A proline in the middle of a run of three gives this site its character: a rigid, greasy loop with little side-chain polarity to offer a partner. It belongs to D-alanyl-D-alanine dipeptidase, an enzyme that cleaves the D-Ala-D-Ala dipeptide used in building bacterial cell walls. The binder was a nanobody of 117 residues. None of what follows has been tried at the bench; structures and binding outcomes alike are model predictions.

Target sequence: MPIFTRRVRALAVTLAATAGLAVPMPAQAAPSKAFVALSDVAPSILQDIRYDTRHNFVGRRIDGYRQPLCILTRQAAEGLRKAQAELLRQGYTLKVYDCYRPQRAVDHFVRWAKDLADEKMKAEFYPDVAKDRLFADGYIAEKSGHSRGSTMDLTLVRLPPPFQRPYVPGEPLQACFAPRDQRFPDNTVDMGTGYDCFDPLAHTDNPAITGTARQHRDLLRSTMAAAGFRNLPEEWWHFTLNGEPFPDTYFDFPVSRGSLH

Starting binder sequence: QVQLQESGGGLVQAGGSLRLSCAASGSTIKNFAVGWYRQAPGKQRELVAVIIAGVTIYADSVKGRFTISRDNAKNTVYLQMDSLRPEDTAVYYCNAQDIQNPTANYWGQGTQVTVSS

Predicted complex (target, then binder):
């Protein structure tokens, strides 16, 4: 079950706010020198920043994305550099879809989920989930680990990267869980679903995922684990740095080079 | 909008050297993943070398003999091929993929390399 504002399940990270403290307010600025653009640390990693485009489950550019950048804590960016070096040896490159996600972007998802008439992207991203269930079923939540700065959504691309045609707003949509040759032709290796697929098939260990898609999910997860990241079991693409530097802060600065200092 | 032109192929004796060039026009390729690929008759196209933001990657069959490099001022990527062998005979192709735009992927038309024994 894909969840954009990842549930902090049995870890009780959200319970740190319940130790007699108020829930932390979103931070409005990046702490000095704590955040970097991924392209400055690991410039070989491909980028396809979906929330700065119309090709996402909402169907428009998301609040808080001002540039198509992957911003991460320095520690997370350095971890991705290590993972990338290993994957390049094997004839793959990483491609990131999202990294730091400002709280205002998460708030946009919440407002969108409550706007039940807006289903323009349903046929691709959540064909089997009623929109009035997105919030209640945990696909949309009020906080996301992405806002802490050490979480990213990513995939593998084989070298040489295959061509990826542009998404055209208004084109006929294909379900994210359709057979590979019927999905939007993302240049990713086959992972069994598209990115941001709100479906149990996106669960990393779903037993229906076999063959090359199973091998690709396993390669991604094992390489990321060796680089110090843990996978979210509900989303094959979602990883978080072990030992996050800001485990309790949900930042709200815009995705822009101007936010980095 | 980017066009790639390979040059520098030809006939060479085994043990010899060639330098291939991939010159880009239309736009800069400094932020592209640029690679050399080859296809021998009856075989599939295979990776030879890739340069991505200064990181170089080589196929095992060419390590230590081939060197990929980039000259951003000339908008050109090179493949220096030393200690050539007959099995290096192929058409060599240049590919460029924009790191930040997944739809920007370009191929050159290829240059023939023939290594005689």
């Amino acid at each position: 079950m894909p969840i954009f504002t990842r549930r902090v399940r049995a870890l009780a990270v959200t319970l740190a706010a319940t130790a007699g403290l108020a829930v932390p307010m979103p931070a409005q600025a990046a702490p000095s020198k704590a955040f970097v653009a991924l392209s400055d640390v690991a410039p070989s990693i491909l980028q396809d920043i979906r929330y700065d485009t119309r090709h996402n489950f909402v169907g428009r550019r998301i609040d808080g994305y001002r540039q198509p950048l992957c911003i991460l804590t320095r520690q997370a960016a350095e971890g991705l550099r290590k993972a990338q070096a290993e994957l390049l040896r094997q004839g793959y490159t990483l491609k990131v879809y999202d990294c730091y996600r400002p709280q205002r972007a998460v708030d946009h998802f919440v407002r969108w989920a409550k706007d039940l008439a807006d289903e323009k992207m349903k046929a691709e991203f959540y064909p089997d989930v009623a929109k009035d269930r997105l919030f209640a079923d945990g696909y949309i939540a009020e906080k996301s680990g992405h806002s802490r700065g050490s979480t990213m959504d990513l995939t593998l691309v084989r070298l040489p990267p295959p061509f990826q045609r542009p998404y055209v707003p208004g084109e006929p949509l294909q379900a994210c869980f359709a057979p590979r040759d019927q999905r939007f032709p993302d240049n990713t290796v086959d992972m069994g679903t598209g990115y941001d697929c709100f479906d149990p098939l996106a669960h990393t260990d779903n037993p229906a995922i076999t063959g090359t898609a199973r091998q690709h999910r396993d390669l991604l997860r094992s390489t990321m684990a060796a680089a110090g990241f843990r996978n979210l079991p509900e989303e094959w693409w979602h990883f978080t740095l072990n030992g996050e530097p800001f485990p309790d802060t949900y930042f709200d600065f815009p995705v822009s080079r101007g936010s980095l200092h | 909008q980017v066009q790639l032109q390979e040059s520098g192929g030809g006939l060479v004796q085994a043990g010899g050297s060639l330098r291939l060039s991939c010159a880009a026009s239309g736009s800069t390729i400094k932020n592209f993943a640029v690679g050399w690929y080859r296809q021998a008759p009856g075989k599939q196209r295979e990776l030879v070398a890739v340069i991505i933001a200064g990181v170089t990657i080589y196929a095992d069959s060419v390590k230590g003999r081939f060197t990929i490099s980039r000259d951003n001022a000339k908008n050109t990527v090179y493949l220096q091929m030393d200690s050539l062998r007959p099995e290096d005979t192929a058409v060599y192709y240049c590919n460029a993929q924009d790191i930040q735009n997944p739809t920007a992927n370009y191929w050159g038309q290829g240059t023939q390399v023939t290594v005689s024994s």

Numbers run sequentially along each chain as shown, not by an antibody scheme. The central proline is the target's Pro161, flanked by Pro160 and Pro162. Nearby lie Phe163, Gln164, Arg165 and Pro166, a second loop from Pro43 to Asp48, and the strand residue Lys95.

In the starting model, the binder's CDR3 did much of the work. Ile99 touched Leu46 and paired backbone to backbone with Gln47, Gln97 lay against Pro161, and the Asn105 side chain hydrogen-bonded to the backbone of Pro161 while resting on Phe163. In CDR2, Ile52 met Ser44, Ala53 met Pro43 and Ile57 met Leu88. The framework residues Tyr37 and Trp107 both leaned on Pro160.

## Variant 1: T103L

This mutation sat late in CDR3, where the binder's Thr103 lay against the target's Gln164, Arg165 and Pro166. Once T103L was made, the interaction with the target was predicted to be severely undermined. The model could not settle the new leucine in any reliable position. A likely reason is that leucine is bulkier than threonine and has no polar group to offer beside Gln164 and Arg165. The starting sequence remained the working design.

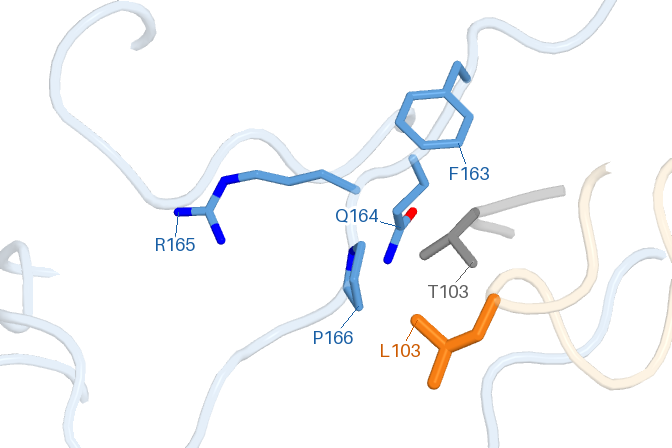
Close-up of T103L, with the old side chain gray, the new one orange, and target residues Phe163, Gln164, Arg165 and Pro166 blue. Each close-up shows one of several predicted models, with close polar atoms joined by dashes; some don't hold up in repeat predictions, and the text doesn't count them.

## Variant 2: I52M and A53L

Two neighboring CDR2 residues changed together. Ile52 had rested on the target's Ser44, and Ala53 on Pro43. Bottom line on I52M with A53L: much poorer predicted binding. Neither new side chain could be placed reliably. Both replacements are long and flexible, which may have made them hard to fit into this contact, but the pair does not show which mutation did the harm. Neither was kept.

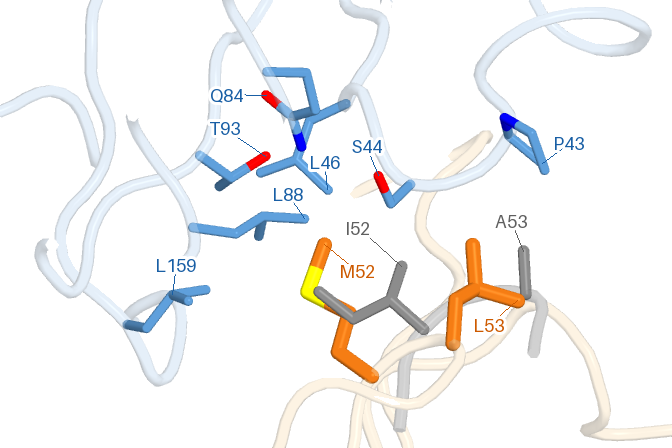
Close-up of I52M and A53L near target residues Pro43, Ser44, Leu46, Gln84, Leu88, Thr93 and Leu159.

## Variant 3: P102V

Pro102, in CDR3, had touched the target's Asp48 and Gln164. Honestly, the P102V mutant looked like a large improvement in the predictions, and it became the working design. Val102 kept both contacts and added Leu46 and Lys95. Around it, Val50 and Ile57 now met Pro160, and the Gln97 side chain hydrogen-bonded to the backbone of Pro162, while Tyr37 lost Pro160 and Ile57 lost Leu88. The likely gain was a compact, branched, greasy side chain that could meet Leu46 and the carbon-rich part of Lys95.

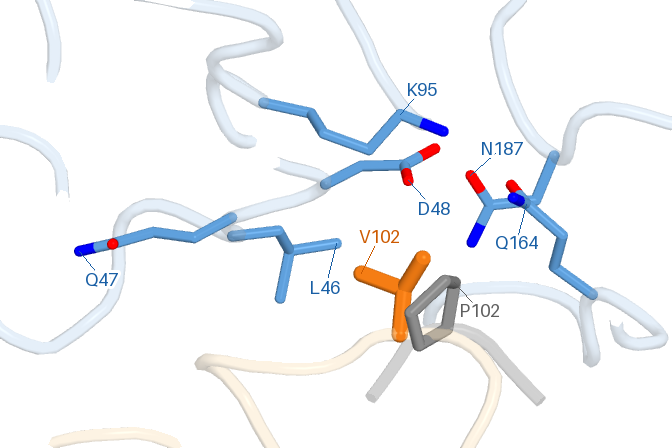
Close-up of P102V near target residues Leu46, Gln47, Asp48, Lys95, Gln164 and Asn187.

## Variant 4: A33V and A53V

Ala33, in CDR1, had made no steady contact with the target; Ala53, in CDR2, now touched Ser44. Affinity for the target after A33V and A53V: improved, by prediction. Both mutations were carried forward. Val33 reached Pro161, and Val53 covered Pro43 as well as Ser44. Elsewhere the Gln97 hydrogen bond moved from the backbone of Pro162 to that of Pro161, Ile57 left Pro160 and Val102 left Gln164. Extra nonpolar surface against the prolines probably helped, though the two valines cannot be credited separately.

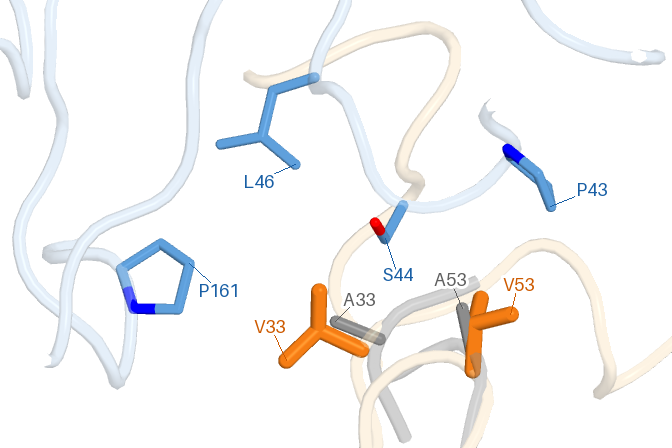
Close-up of A33V and A53V near target residues Pro43, Ser44, Leu46 and Pro161.

## Variant 5: V53A, Q97L and N105S

Here Val53 had covered Pro43 and Ser44, the Gln97 side chain had hydrogen-bonded to the backbone of Pro161 while touching Phe163, and Asn105 had rested on Phe163. Outcome of V53A, Q97L and N105S: predicted to leave the complex with the target about unchanged. Ala53 kept only a faint contact with Ser44, Leu97 lay against Pro161, and Ser105 still met Phe163. Leucine's nonpolar contact may have made up for the lost hydrogen bond, but offsetting effects within the trio cannot be ruled out. The working design stood.

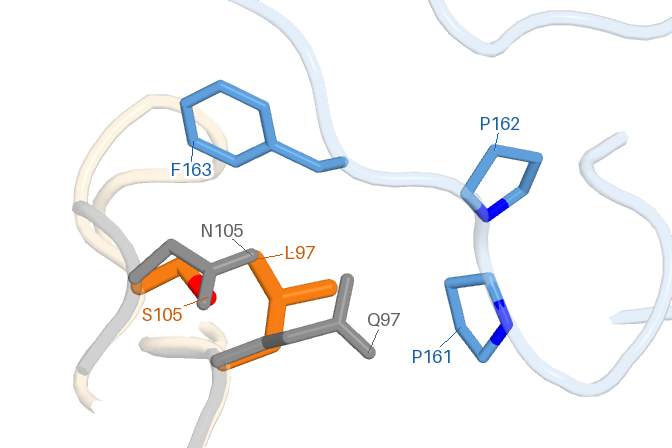
Close-up of Q97L and N105S near target residues Pro161, Pro162 and Phe163.

## Variant 6: V53L

This mutation tested position 53 alone, starting from the valine that touched Pro43 and Ser44. Once V53L was made, the interaction with the target was predicted to be preserved, about as in the working design. Leu53 met the same two residues. Ile57 regained Pro160, while Asn105 lost Phe163. Both side chains are nonpolar and cover the same spot, so the extra length probably bought nothing. Valine stayed.

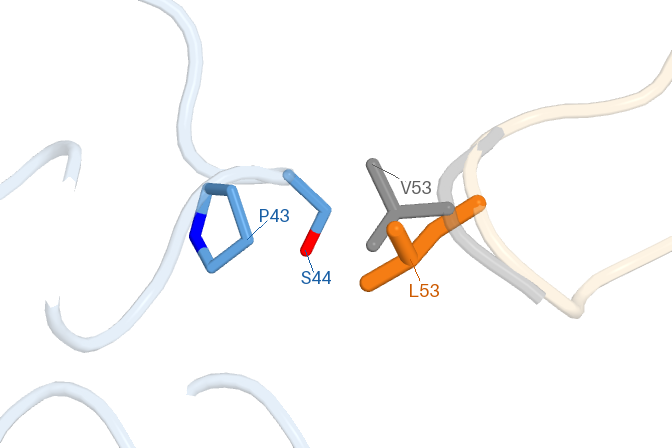
Close-up of V53L near target residues Pro43 and Ser44.

## Variant 7: G54D, I57L and Q97V

Gly54 made no steady target contact, Ile57 rested on Leu159, and the Gln97 side chain held its hydrogen bond to the backbone of Pro161 and its contact with Phe163. Bottom line on G54D, I57L and Q97V: improved predicted binding. All three entered the working design. Yet Asp54 still touched nothing steadily, Leu57 simply kept Leu159, and Val97 retained only a slight contact with Pro161. The visible contacts therefore do not explain the gain, and no single mutation can claim it.

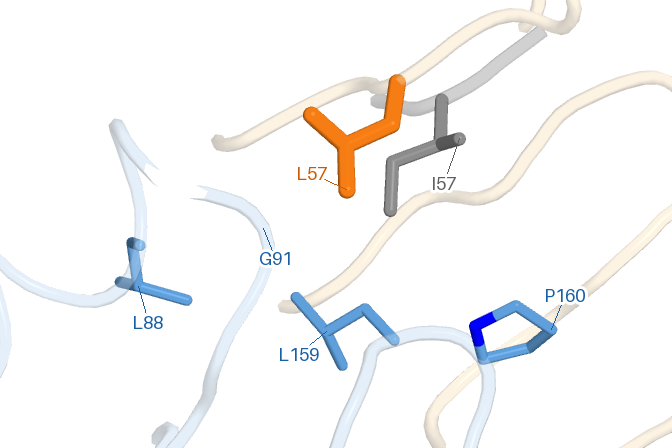
Close-up of I57L near target residues Leu88, Gly91, Leu159 and Pro160.

## Variant 8: V102F

The mutation returned to position 102, where Val102 touched Leu46, Asp48 and Lys95. Honestly, the V102F mutant looked like a big step backward in the model. Phe102 actually met more of the target, adding Gln47 and Gln164 to the valine's three partners, while neighboring Thr103 lost Gln164. The probable problem was size: a large aromatic ring may have cost more in fit than its added contacts returned. Val102 was retained.

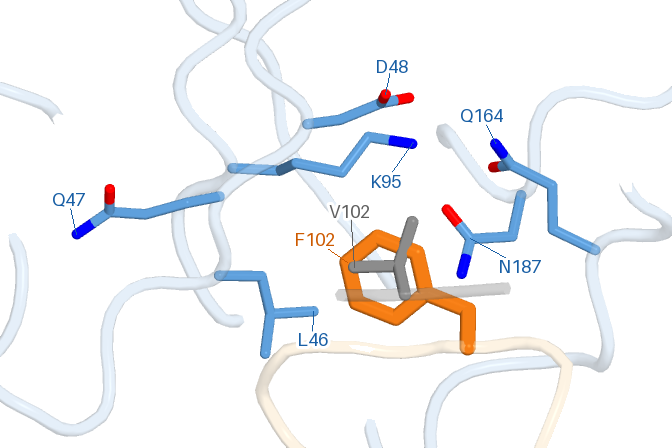
Close-up of V102F near target residues Leu46, Gln47, Asp48, Lys95, Gln164 and Asn187.

## Variant 9: N105A

Asn105 no longer had the hydrogen bond of the starting model and only rested on Phe163. Affinity for the target after N105A: about unchanged, by prediction. Ala105 kept the contact with Phe163. This suggests that the polar end of asparagine was contributing little by this stage, and that a small side chain was enough. The asparagine was left in place.

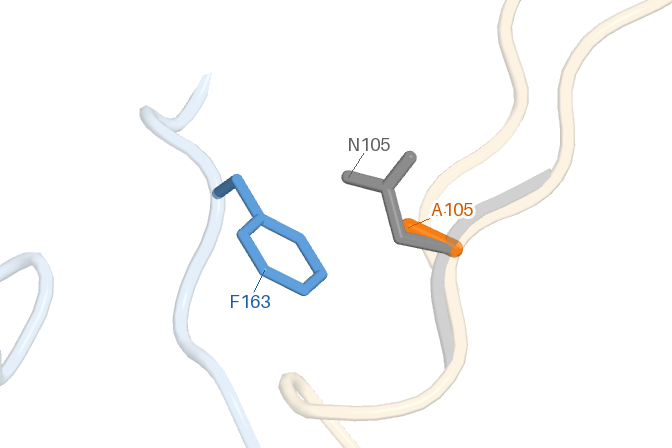
Close-up of N105A near target residue Phe163.

## Variant 10: I99L

Ile99, in CDR3, touched Ser44 and Leu46 and paired backbone to backbone with Gln47. Outcome of I99L: predicted to destabilize the complex with the target. The backbone pairing and Ser44 contact survived, but Leu99 lost Leu46, and Val102 lost Lys95. Leucine has the same number of carbons as isoleucine but branches at a different point, so shape rather than greasiness was probably at fault. Ile99 stayed.

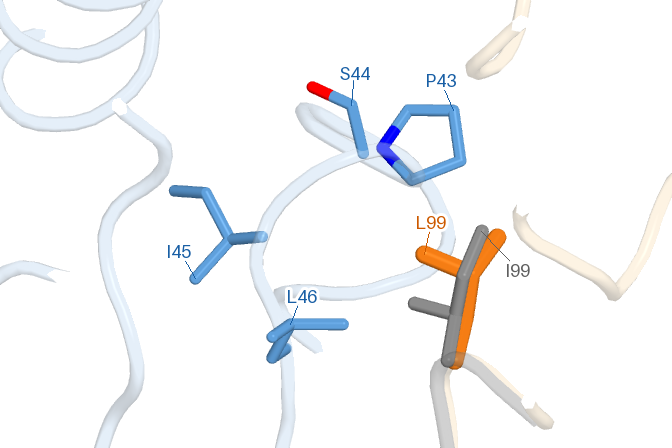
Close-up of I99L near target residues Pro43, Ser44, Ile45 and Leu46.

## Variant 11: I99V

The same isoleucine, with its contacts to Ser44 and Leu46 and its backbone pairing to Gln47, was now shortened. Once I99V was made, the interaction with the target was predicted to be undermined. Val99 kept Leu46 and the backbone pairing but lost Ser44. Valine keeps the branching near the backbone but is one carbon smaller, so it probably filled the space less completely. The working design did not change.

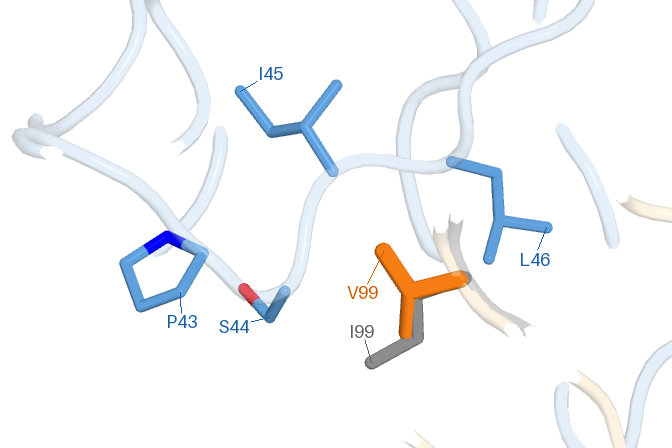
Close-up of I99V near target residues Pro43, Ser44, Ile45 and Leu46.

## Variant 12: F32Y and L57A

Phe32, in CDR1, had no steady target contact, while Leu57, in CDR2, rested on Leu159. Bottom line on F32Y with L57A: poorer predicted binding. Tyr32 still touched nothing steadily, Ala57 lost Leu159, and Ile99 lost Ser44. The loss of nonpolar surface at position 57 is the more visible explanation, but the two mutations were not separated. Both were dropped.

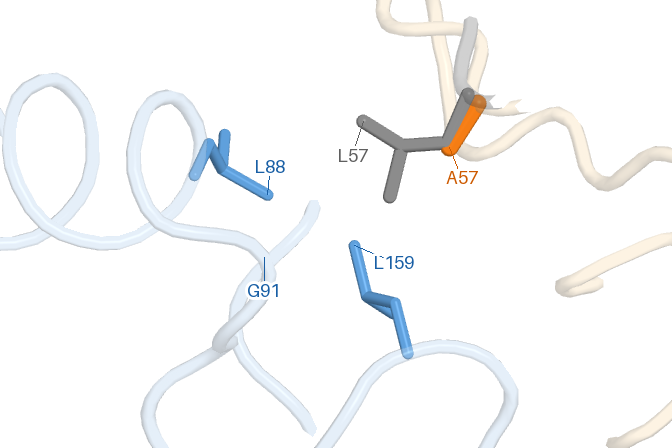
Close-up of L57A near target residues Leu88, Gly91 and Leu159.

## Variant 13: V53P, V55F and I99L

Val53 touched Pro43 and Ser44, Val55 touched Leu88, and Ile99 held Ser44, Leu46 and its backbone pairing with Gln47. Honestly, the V53P, V55F and I99L mutant looked like a step backward by prediction. Pro53 and Leu99 kept their predecessors' contacts, and Phe55 added Arg89 and Leu159. Ile52 gained Leu88, but Val102 lost Lys95. I99L had also weakened the prediction by itself, so it may account for some of the loss; the other two remain unresolved. None was adopted.

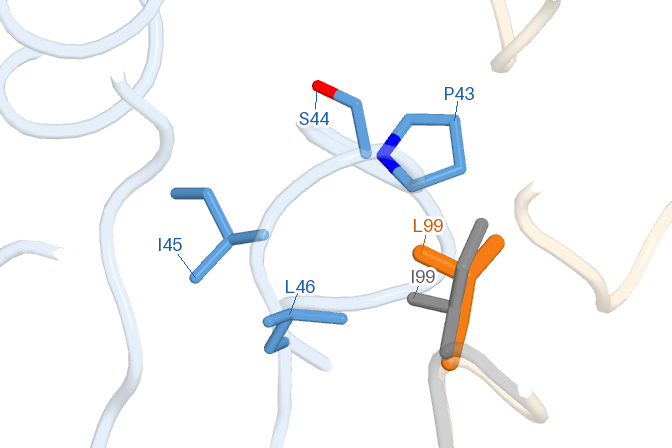
Close-up of I99L, from the variant also carrying V53P and V55F, near target residues Pro43, Ser44, Ile45 and Leu46.

## Variant 14: V33A, V53I and I99N

Val33 rested on Pro161, Val53 on Pro43 and Ser44, and Ile99 on Ser44 and Leu46, with its backbone pairing to Gln47. Affinity for the target after V33A, V53I and I99N: strongly reduced, by prediction. Ala33 lost Pro161, while Ile53 kept both contacts. Asn99 kept its predecessor's contacts and added a side-chain hydrogen bond to the backbone of Pro43. Gln100 gained Ser39, but Val50 lost Pro160 and Thr103 lost Gln164 and Arg165. Placing a polar side chain against Leu46 was probably costly, though the shares cannot be divided. The working design held.

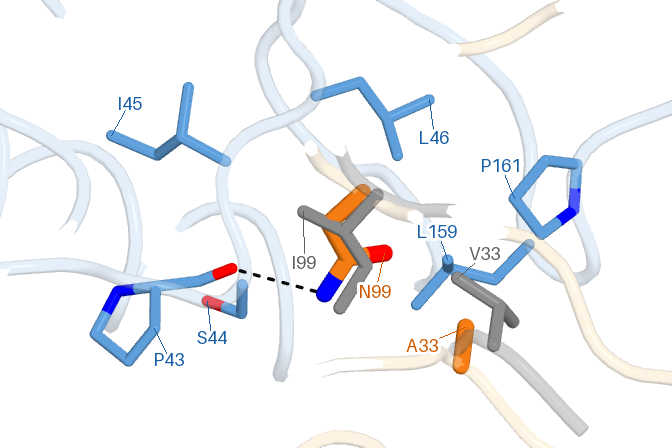
Close-up of V33A and I99N near target residues Pro43, Ser44, Ile45, Leu46, Leu159 and Pro161.

## Variant 15: Q100L

Gln100, in CDR3, rested on the target's Gln47. Outcome of Q100L: predicted to leave the complex with the target about unchanged. Leu100 kept the same contact. That contact probably did not rely on the polar end of the binder's glutamine, since a nonpolar side chain of similar length served equally well. Gln100 remained.

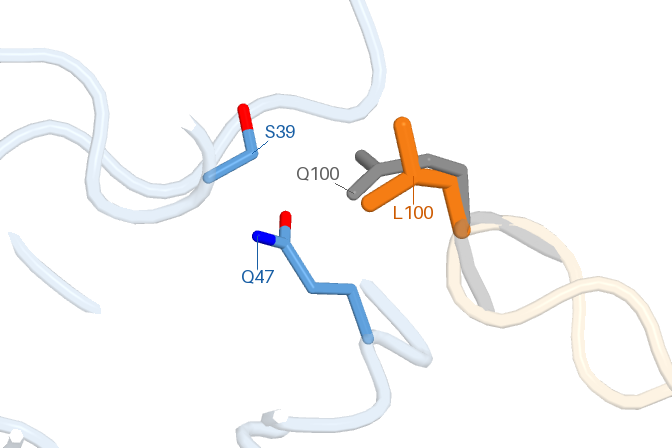
Close-up of Q100L near target residues Ser39 and Gln47.

## Variant 16: V102G

Val102, touching Leu46, Asp48 and Lys95, was cut back to glycine. Once V102G was made, the interaction with the target was predicted to be severely undermined. Gly102 kept none of those three contacts and only grazed Gln164. With no side chain, glycine probably left the space beside Leu46 and Lys95 unfilled. Val102 was retained.

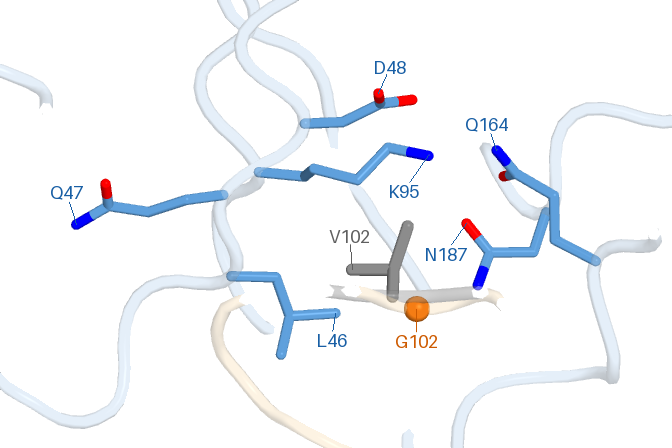
Close-up of V102G near target residues Leu46, Gln47, Asp48, Lys95, Gln164 and Asn187.

## Variant 17: V33T, V53A and N105S

Val33 rested on Pro161, Val53 on Pro43 and Ser44, and Asn105 on Phe163. Bottom line on V33T, V53A and N105S: far poorer predicted binding. Thr33 still touched Pro161, Ala53 kept only Ser44, and Ser105 kept Phe163. V53A and N105S had been tolerated together in an earlier background, so suspicion falls on V33T. Threonine is close to valine in size but carries a polar hydroxyl, a plausible drawback against proline. The working design was again unchanged.

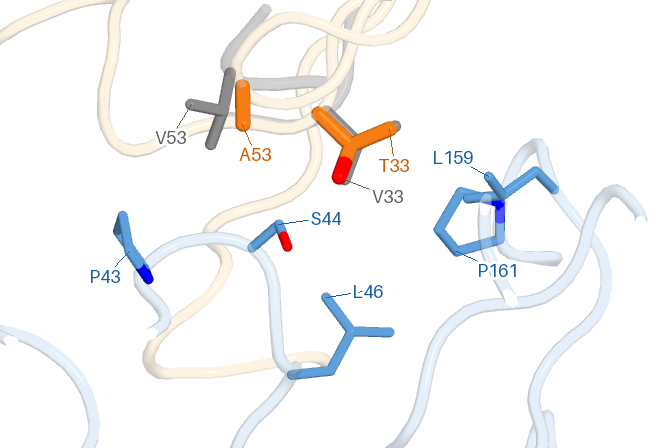
Close-up of V33T and V53A near target residues Pro43, Ser44, Leu46, Leu159 and Pro161.

## The best design

The best design overall was the one reached with G54D, I57L and Q97V, which also carried P102V, A33V and A53V. Its predicted binding was far better than that of the start, and its modelled interface was confident.

Final binder sequence: QVQLQESGGGLVQAGGSLRLSCAASGSTIKNFVVGWYRQAPGKQRELVAVIIVDVTLYADSVKGRFTISRDNAKNTVYLQMDSLRPEDTAVYYCNAVDIQNVTANYWGQGTQVTVSS

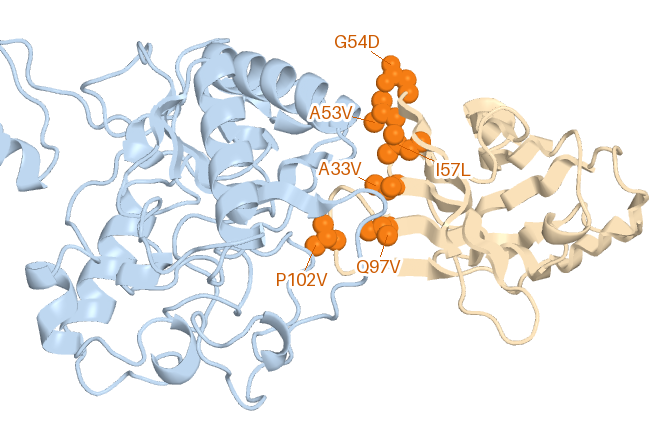
The whole final complex, with the target pale blue, the binder pale orange, and side chains that differ from the start shown as orange spheres.

## What this target wants from a binder

The predictions favor a compact, nonpolar binder surface set between the Pro43 to Asp48 loop and the proline run. Position 102 gave the clearest lesson: valine suited the space beside Leu46, Asp48 and Lys95, whereas proline, glycine and phenylalanine were all much worse. Position 99 favored isoleucine. Leucine and valine each weakened the prediction alone, and asparagine appeared in a strongly losing combination, so nonpolar character without the right shape was not enough.

Position 103 favored threonine beside Gln164, Arg165 and Pro166; leucine there is best avoided. Position 33 appeared to favor valine against Pro161, with alanine and threonine both found in much weaker combinations. Position 57 seemed to want a larger aliphatic side chain against Leu159, though its alanine test was paired with F32Y. Ile52 is best kept, with the caution that methionine was tried only alongside A53L.

Other positions were more forgiving. Valine and leucine performed alike at position 53, alanine replaced Asn105 without a predicted cost, and leucine did the same for Gln100. At position 97, losing a hydrogen bond did not prevent an improved combination. Tyr37, Leu47 and Val50 supply nonpolar contact with Pro160 in the final model, but none was varied, so their importance remains open.

The main things to avoid are oversized or missing side chains at 102, reshaping Ile99, and judging a mutation by its number of contacts: the phenylalanine at 102 touched more of the target and was still predicted to bind far less well.